# Side-chain edits in a minibinder against FabZ

The target was 3-hydroxyacyl-[acyl-carrier-protein] dehydratase FabZ.

Target sequence: MLTNLDIRRIIPHRYPFLLVDRIIELEPGKRAVGIKNVTANEPFFQGHFPDYPIMPGVLIVEALAQTAGIAANAEAAQTDGQNGEAKLGVFAGIDGMKFKKQVMPGDVLRLEAEILSSKMGIVKAKVRAAVDDKTAAEGEIRFAMTTVKKQA

Starting binder sequence: SILELEILSKEEVEKRGGYTLYKARAREVNSGVIYLMYAIADDKDDDKIIAVLLVDDFSDQALDMARQFLRYFAQ

A model of the two together, with the target as the first chain:
């Protein structure tokens, strides 16, 4: 089990882009299960939508990618990049992601990621986000982490 | 396990809230592999790239996801 502080040692994401609250299952390099508490005061509910708050699908995918990134880098990466850019390639393959139910305030997302391959800086993962054991989103993603160069 | 990307070409797709979404092609410096991507730049920080979405192609679904990311940053 990893706390949110432990997660910050593995991936470079920071407030407000770090979405994974904790890791409850971890097989380094192979799989992870994370938790995201979706609360009434999340910043992304501003305007989405004033009378019907729904977590944007892209942020569900982002949370899954962060969970996959933790699984892929659990022993290799320590980051302190508060000055760094967000370094996440979220793959939007047409065949990869299906959105099956809305995620709303009060939901707890179970974020499941299984690493299928990790090659040449690209991670491919099978992913599923669930609320109360019902799938909200699932599919496959590919992503990468990049280090920000000073000249960039 | 970290990519170092050099932009080969880019095309502006949309500007919103001080950020620009680009459709781009990039070369990974070490391997030479070419990647297709959407990139979001901070207009006020010398067009610093703050997010990248690697894609297989520039499909309508990929574009829609890229625009959702842009809206998130532009809030």
């Amino acid at each position: 089990m990893l706390t949110n502080l432990d997660i910050r040692r593995i991936i470079p994401h920071r407030y407000p882009f770090l979405l994974v609250d904790r890791i409850i299952e971890l097989e380094p390099g192979k799989r992870a299960v994370g938790i995201k508490n979706v609360t009434a005061n999340e910043p992304f509910f501003q305007g989405h939508f004033p009378d019907y708050p729904i977590m944007p699908g892209v942020l569900i995918v982002e949370a899954l990618a962060q969970t996959a990134g933790i699984a892929a880098n659990a022993e290799a990466a320590q980051t302190d990049g508060q000055n760094g850019e967000a370094k996440l390639g979220v793959f939007a393959g047409i065949d990869g992601m299906k959105f099956k139910k809305q995620v709303m305030p009060g939901d707890v997302l179970r974020l499941e990621a299984e690493i299928l391959s990790s090659k040449m800086g690209i991670v491919k993962a099978k992913v599923r986000a669930a609320v109360d054991d019902k799938t909200a989103a699932e599919g496959e993603i590919r992503f990468a982490m990049t280090t920000v160069k000073k000249q960039a | 396990s970290i990519l170092e990307l050099e932009i080969l070409s880019k095309e502006e797709v949309e500007k919103r809230g001080g950020y620009t979404l680009y459709k781009a092609r990039a070369r990974e410096v070490n391997s030479g592999v070419i990647y297709l991507m959407y990139a979001i730049a901070d207009d006020k920080d010398d067009d610093k790239i703050i997010a990248v979405l690697l894609v297989d192609d520039f499909s309508d679904q990929a574009l829609d996801m890229a625009r959702q990311f842009l809206r998130y940053f532009a809030q």

All structures and changes in binding described here were predicted by computation, and none was measured.

## Round 1: p.Glu4Pro

The edit p.Glu4Pro placed proline in the binder's first strand. Glu4 had no assignable contacts, because the starting design could not be placed reliably on FabZ. The edit was predicted to weaken binding and was dropped. Placement remained uncertain. Proline lacks an amide hydrogen and restricts the backbone, which may have disturbed the strand.

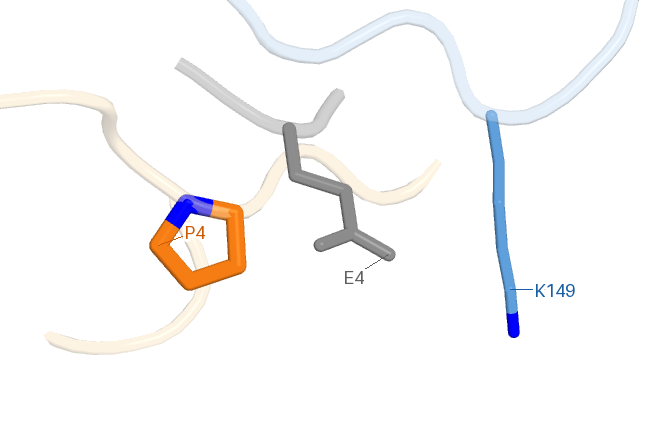
The edit p.Glu4Pro near target Lys149, with the old side chain in gray, the new one in orange and the target in blue. Only one of the repeated predictions is pictured each time, with dashes for its possible hydrogen bonds; the text counts only contacts that most of the models share.

## Round 2: p.Ala39Tyr

In the third strand, p.Ala39Tyr replaced a small residue whose contacts were likewise unknown. It was predicted to strengthen binding greatly, giving the best design so far. The binder now took a defined position, although Tyr39 made no consistent contact with FabZ. The benefit may have been indirect, perhaps through better packing within the binder.

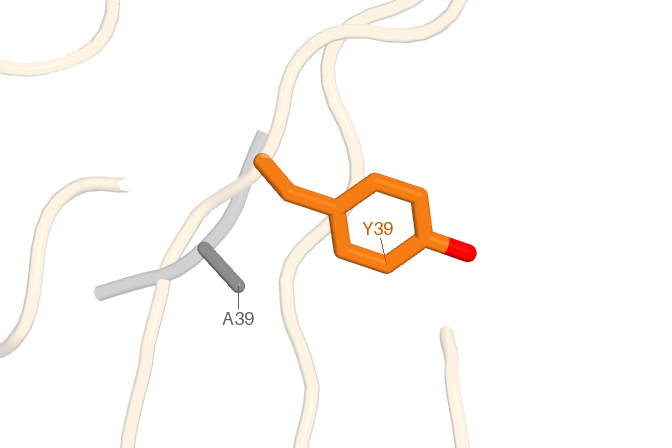
The edit p.Ala39Tyr, with no target residue near enough to show.

## Round 3: p.Leu5Phe

The edit p.Leu5Phe altered a first-strand leucine that rested against target Thr146 and Val148 and paired its backbone with those of Thr147 and Lys149. Binding was predicted to weaken sharply, so leucine stayed. The complex no longer had a reliable arrangement. A bulky, rigid ring may have prevented the binder and target strands from pairing.

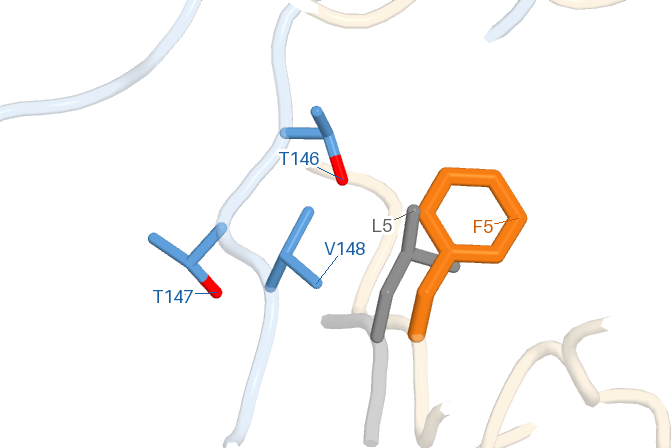
The edit p.Leu5Phe with target Thr146, Thr147 and Val148.

## Round 4: p.Leu5Tyr

The same leucine, lying against target Thr146 and Val148, was next changed by p.Leu5Tyr. This was also predicted to weaken binding greatly and was discarded. Again the binder could not be placed with confidence, suggesting that aromatic bulk fitted poorly with or without a hydroxyl.

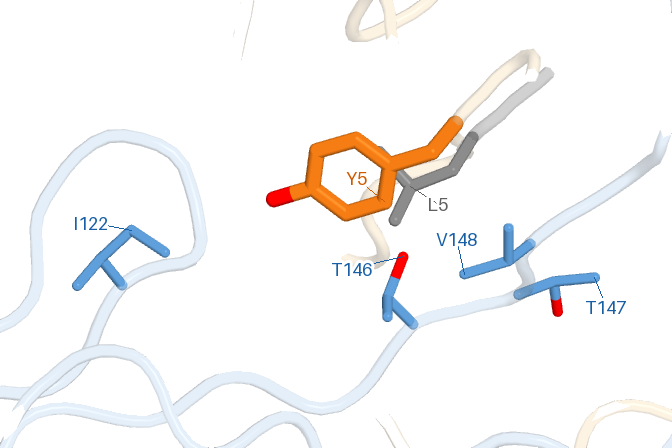
The edit p.Leu5Tyr with target Ile122, Thr146, Thr147 and Val148.

## Round 5: p.Met65Leu

In the binder's helix, p.Met65Leu replaced a methionine that touched target Val58 and Ala92. Predicted binding was essentially unchanged, and methionine was retained. Leu65 reached only Ala92, so a shorter hydrophobic side chain appeared sufficient.

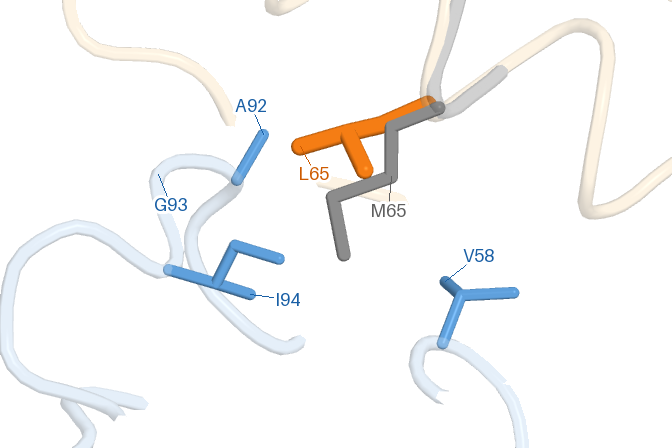
The edit p.Met65Leu with target Val58, Ala92, Gly93 and Ile94.

## Round 6: p.Leu3Val

The edit p.Leu3Val shortened a first-strand residue that sat against target Ala144 and Thr146 and formed backbone hydrogen bonds with Met145 and Thr147. A large weakening of binding was predicted, and the edit was rejected. No dependable binding position remained. Valine generally suits strands, so the likely problem was the loss of leucine's reach and shape.

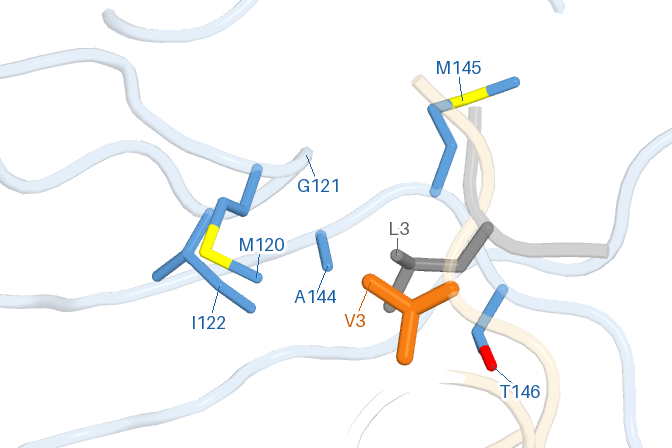
The edit p.Leu3Val among target Met120 to Ile122 and Ala144 to Thr146.

## Round 7: p.Leu53Met

In the fourth strand, p.Leu53Met replaced a leucine in contact with target Val90 and Ala92. It was predicted to weaken binding and was not kept. Met53 only grazed Val90, while binder Val52 and Leu54 both lost contact with target Gly89. The flexible, unbranched side chain may have seated this whole stretch less firmly.

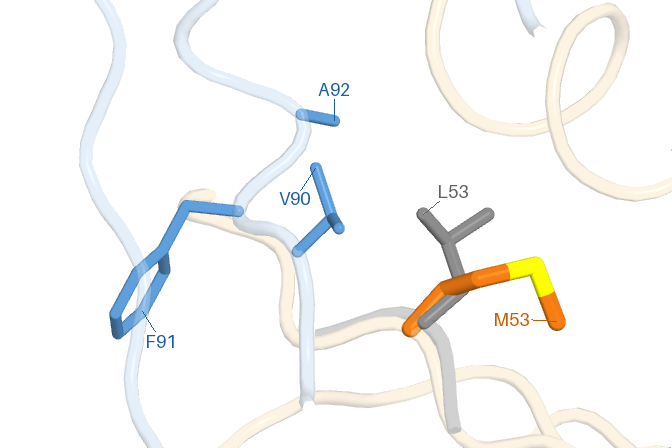
The edit p.Leu53Met with target Val90, Phe91 and Ala92.

## Round 8: p.Leu8Ile + p.Ile50Val

The pair p.Leu8Ile + p.Ile50Val changed the first and fourth strands. Leu8 had brushed target Gln151, and Ile50 had lightly touched target Phe17 and Lys87. Together the edits were predicted to strengthen binding, and both were carried forward.

Ile8 made a backbone hydrogen bond to Gln151, Val50 kept the same faint contacts, and binder Ile49 came to rest against target Lys150. Both new residues favor strands and may have adjusted the sheet, but neither edit could be credited alone.

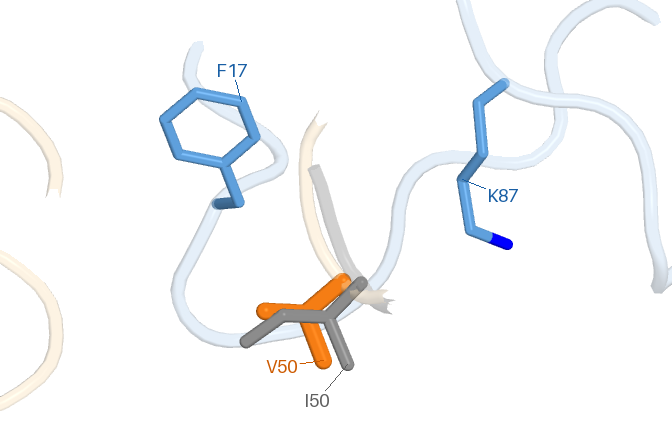
The edit p.Ile50Val with target Phe17 and Lys87.

## Round 9: p.Leu3Thr

With p.Leu3Thr, a small polar residue replaced the leucine lying against target Ala144 and Thr146. The edit was predicted to weaken binding severely, and leucine remained. As with valine, the binder's position became uncertain. Both replacements are short and branch next to the backbone, which pointed to size and shape more than polarity.

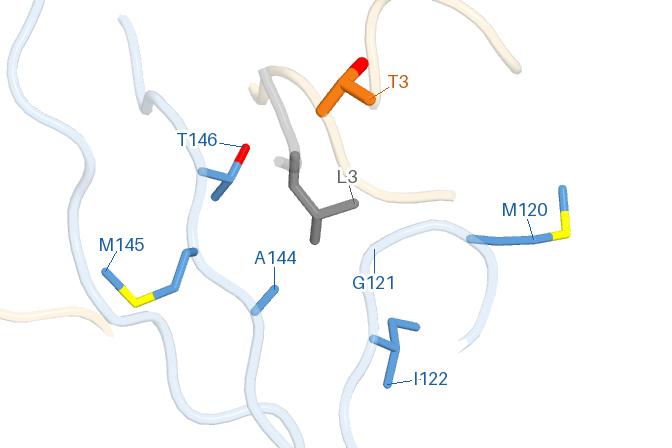
The edit p.Leu3Thr among target Met120 to Ile122 and Ala144 to Thr146.

## Round 10: p.Glu6Val

The edit p.Glu6Val removed a charged first-strand residue that scarcely reached target Lys149. Binding was predicted to strengthen, making this the best design so far. Val6 only skimmed target Lys149 and Gln151, and backbone hydrogen bonds from binder Ile8 to target Gln151 and binder Asp46 to target Lys150 disappeared. The contacts did not explain the gain, though valine's preference for strands may have contributed.

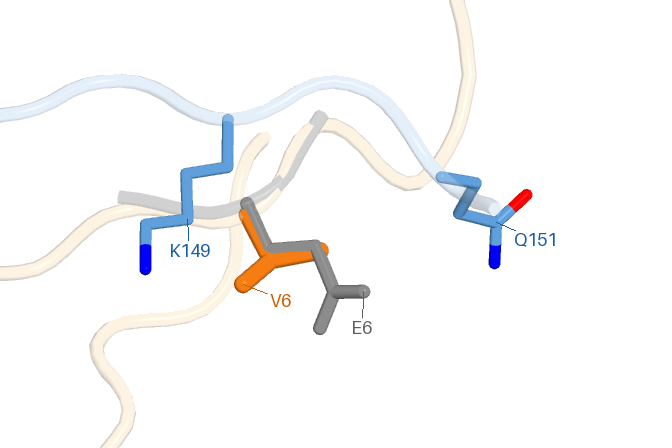
The edit p.Glu6Val with target Lys149 and Gln151.

## Round 11: p.Lys10Asp

Further along that strand, p.Lys10Asp reversed the charge of a residue with no lasting target contact. It was predicted to weaken binding and was set aside. Asp10 had no steady partner on FabZ either. Binder Tyr39 gained contact with target Lys150, while binder Phe73 lost it with target Pro16. The cause was unclear, but aspartate tends to suit strands poorly.

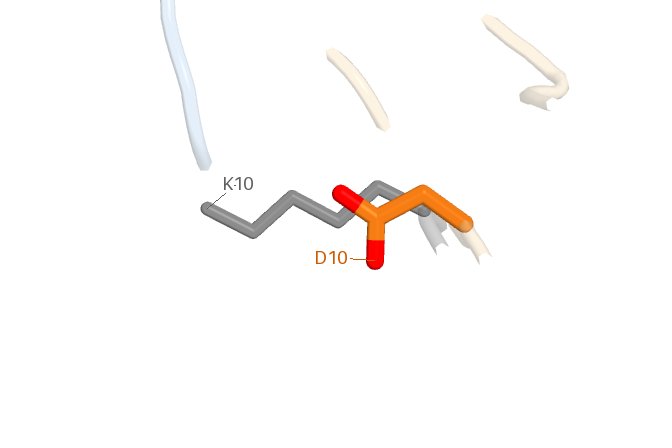
The edit p.Lys10Asp, with no target residue near enough to show.

## Round 12: p.Phe69Tyr

The edit p.Phe69Tyr added a hydroxyl to a ring on the binder's helix that touched target Phe17, Val58 and Leu59. This was predicted to strengthen binding and was adopted. Tyr69 stayed against Phe17 and Val58 and formed a hydrogen bond with target Glu62. That bond probably outweighed the loss of its Leu59 contact and of the contact between binder Phe73 and target Pro16.

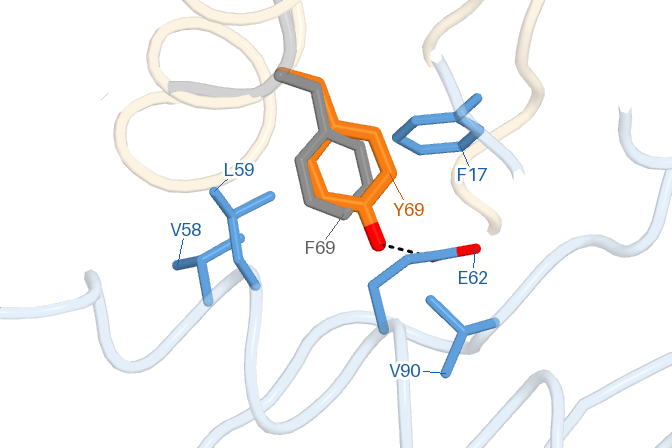
The edit p.Phe69Tyr with target Phe17, Val58, Leu59, Glu62 and Val90.

## Round 13: p.Val50Gln

In the fourth strand, p.Val50Gln replaced a valine that just reached target Lys87. Little change in binding was predicted, so valine stayed. Gln50 brushed target Phe17 and Lys87, and binder Ala51 gained contact with Phe17. Target Lys150 lost its contacts with binder Asp47 and Ile49 and lay near the similarly charged binder Lys10. These shifts may have been minor or offset one another.

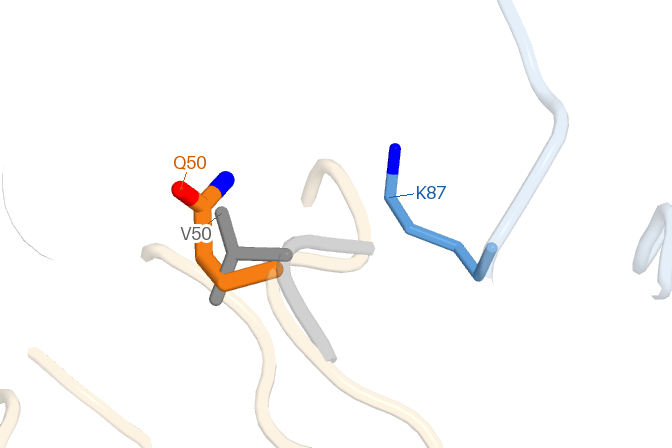
The edit p.Val50Gln with target Lys87.

## Round 14: p.Ile7Arg

The edit p.Ile7Arg introduced a charge where a first-strand isoleucine touched target Val148 and Lys150 and paired with the backbone of Lys149. Predicted binding stayed about level, and the edit was not retained. Arg7 kept the pairing and the Lys150 contact but lost Val148. Binder Ala51 met target Phe17, while binder Asp47 and Ile49 lost their hold on Lys150. Backbone pairing seemed to matter more here than the side chain.

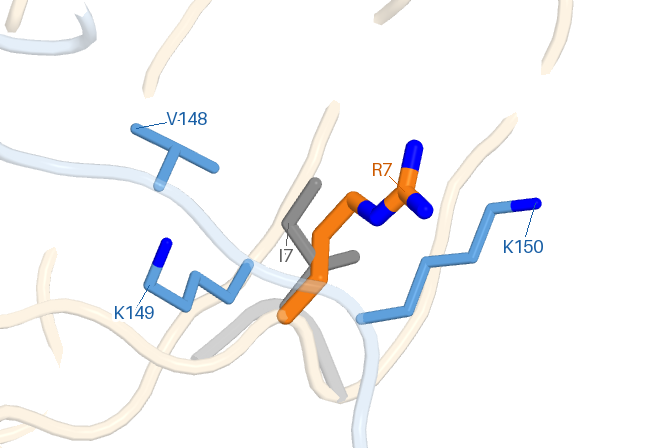
The edit p.Ile7Arg with target Val148, Lys149 and Lys150.

## Round 15: p.Phe73Tyr

On the binder's helix, p.Phe73Tyr added a hydroxyl to a ring resting against target Phe17. Binding was predicted to weaken, and phenylalanine was kept. Tyr73 still touched Phe17 but found no hydrogen-bond partner on FabZ, and binder Ile49 lost contact with target Lys150. An unpaired hydroxyl in nonpolar surroundings may have been costly.

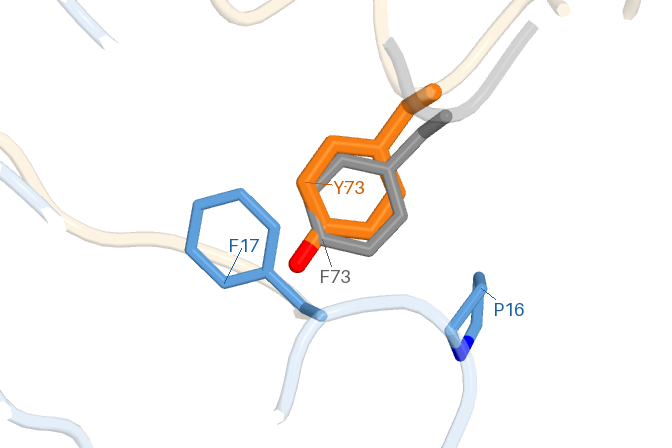
The edit p.Phe73Tyr with target Pro16 and Phe17.

## Round 16: p.Ile2Met + p.Tyr69Leu

The pair p.Ile2Met + p.Tyr69Leu altered the binder's N-terminal loop and helix. Ile2 had touched target Met145 and Thr146, while Tyr69 had lain against target Phe17 and Val58 and bonded to Glu62. The combination was predicted to weaken binding greatly and was discarded.

Met2 touched target Lys87 and Thr146, and Leu69 kept the nonpolar contacts without the hydrogen bond. Binder Leu3, Met65 and Gln68 gained contacts with target Ile122, Phe99 and Gly57, respectively. However, binder Met37 parted from target Val148, and binder Val52 from target Lys87 and Gly89. Losing the ring and its Glu62 bond was a plausible cause, although the edits were not tested separately.

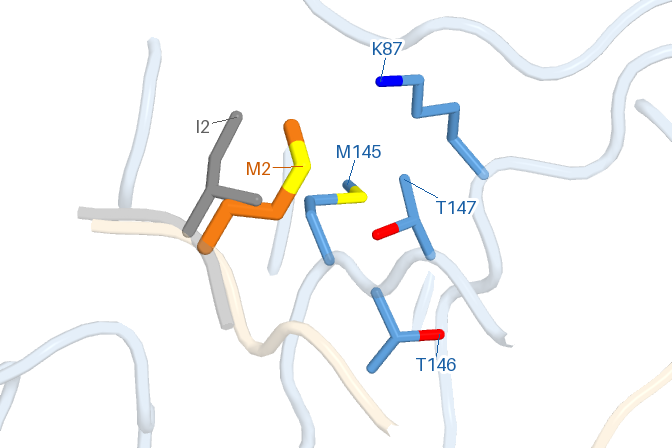
The edit p.Ile2Met with target Lys87, Met145, Thr146 and Thr147.

## Round 17: p.Asp47Gly

The edit p.Asp47Gly removed the side chain of a fourth-strand residue whose backbone formed a hydrogen bond with target Lys150. No appreciable change in binding was predicted, and aspartate remained. Gly47 preserved the bond, suggesting that the side chain contributed little.

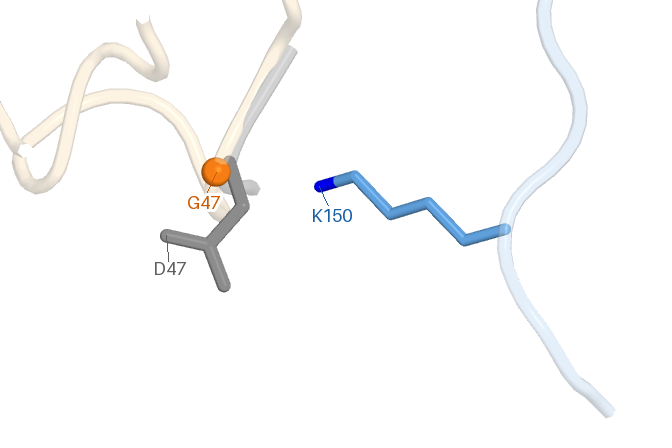
The edit p.Asp47Gly with target Lys150.

## The resulting design and what FabZ favored

The best design overall came from round 12 and carried p.Glu6Val + p.Leu8Ile + p.Ala39Tyr + p.Ile50Val + p.Phe69Tyr. It was predicted to bind far more strongly than the start, with a confidently modelled interface.

Final binder sequence: SILELVIISKEEVEKRGGYTLYKARAREVNSGVIYLMYYIADDKDDDKIVAVLLVDDFSDQALDMARQYLRYFAQ

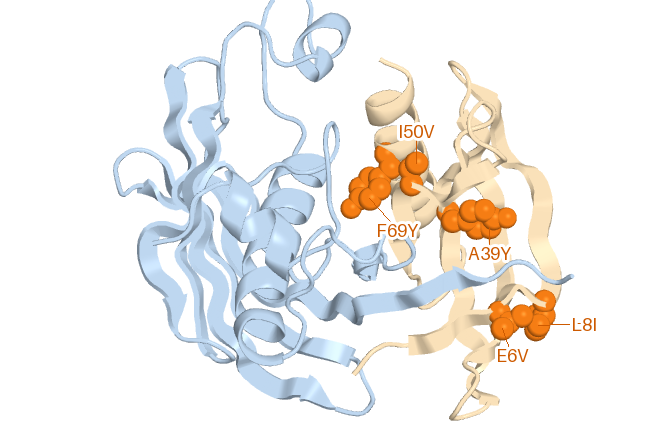
The final complex, with FabZ in pale blue, the binder in pale orange and side chains that differ from the start as orange spheres.

The predictions favored a binder that paired the backbones of Leu3, Leu5 and Ile7 with the target strand from Met145 to Lys149. Leucine was preferred at positions 3 and 5, whereas position 7 tolerated arginine. In a second pairing, binder Leu54 bonded to the backbones of target Val90 and Ala92, with leucine preferred beside it at position 53.

On the binder's helix, aromatic residues at 69, 72 and 73 gathered around target Phe17. Tyrosine was favored at 69, where it reached target Glu62, and phenylalanine at 73. Binder Tyr72 also bonded to the backbone of target Pro16, and binder Asp56 formed a salt bridge with target Arg142, though neither was varied. Binder Tyr39 and Val6 helped with little or no direct contact, possibly by supporting the fold.

In the binder, the predictions disfavored short branched residues at position 3, proline at 4, aromatic rings at 5, aspartate at 10, methionine at 53 and an added hydroxyl at 73.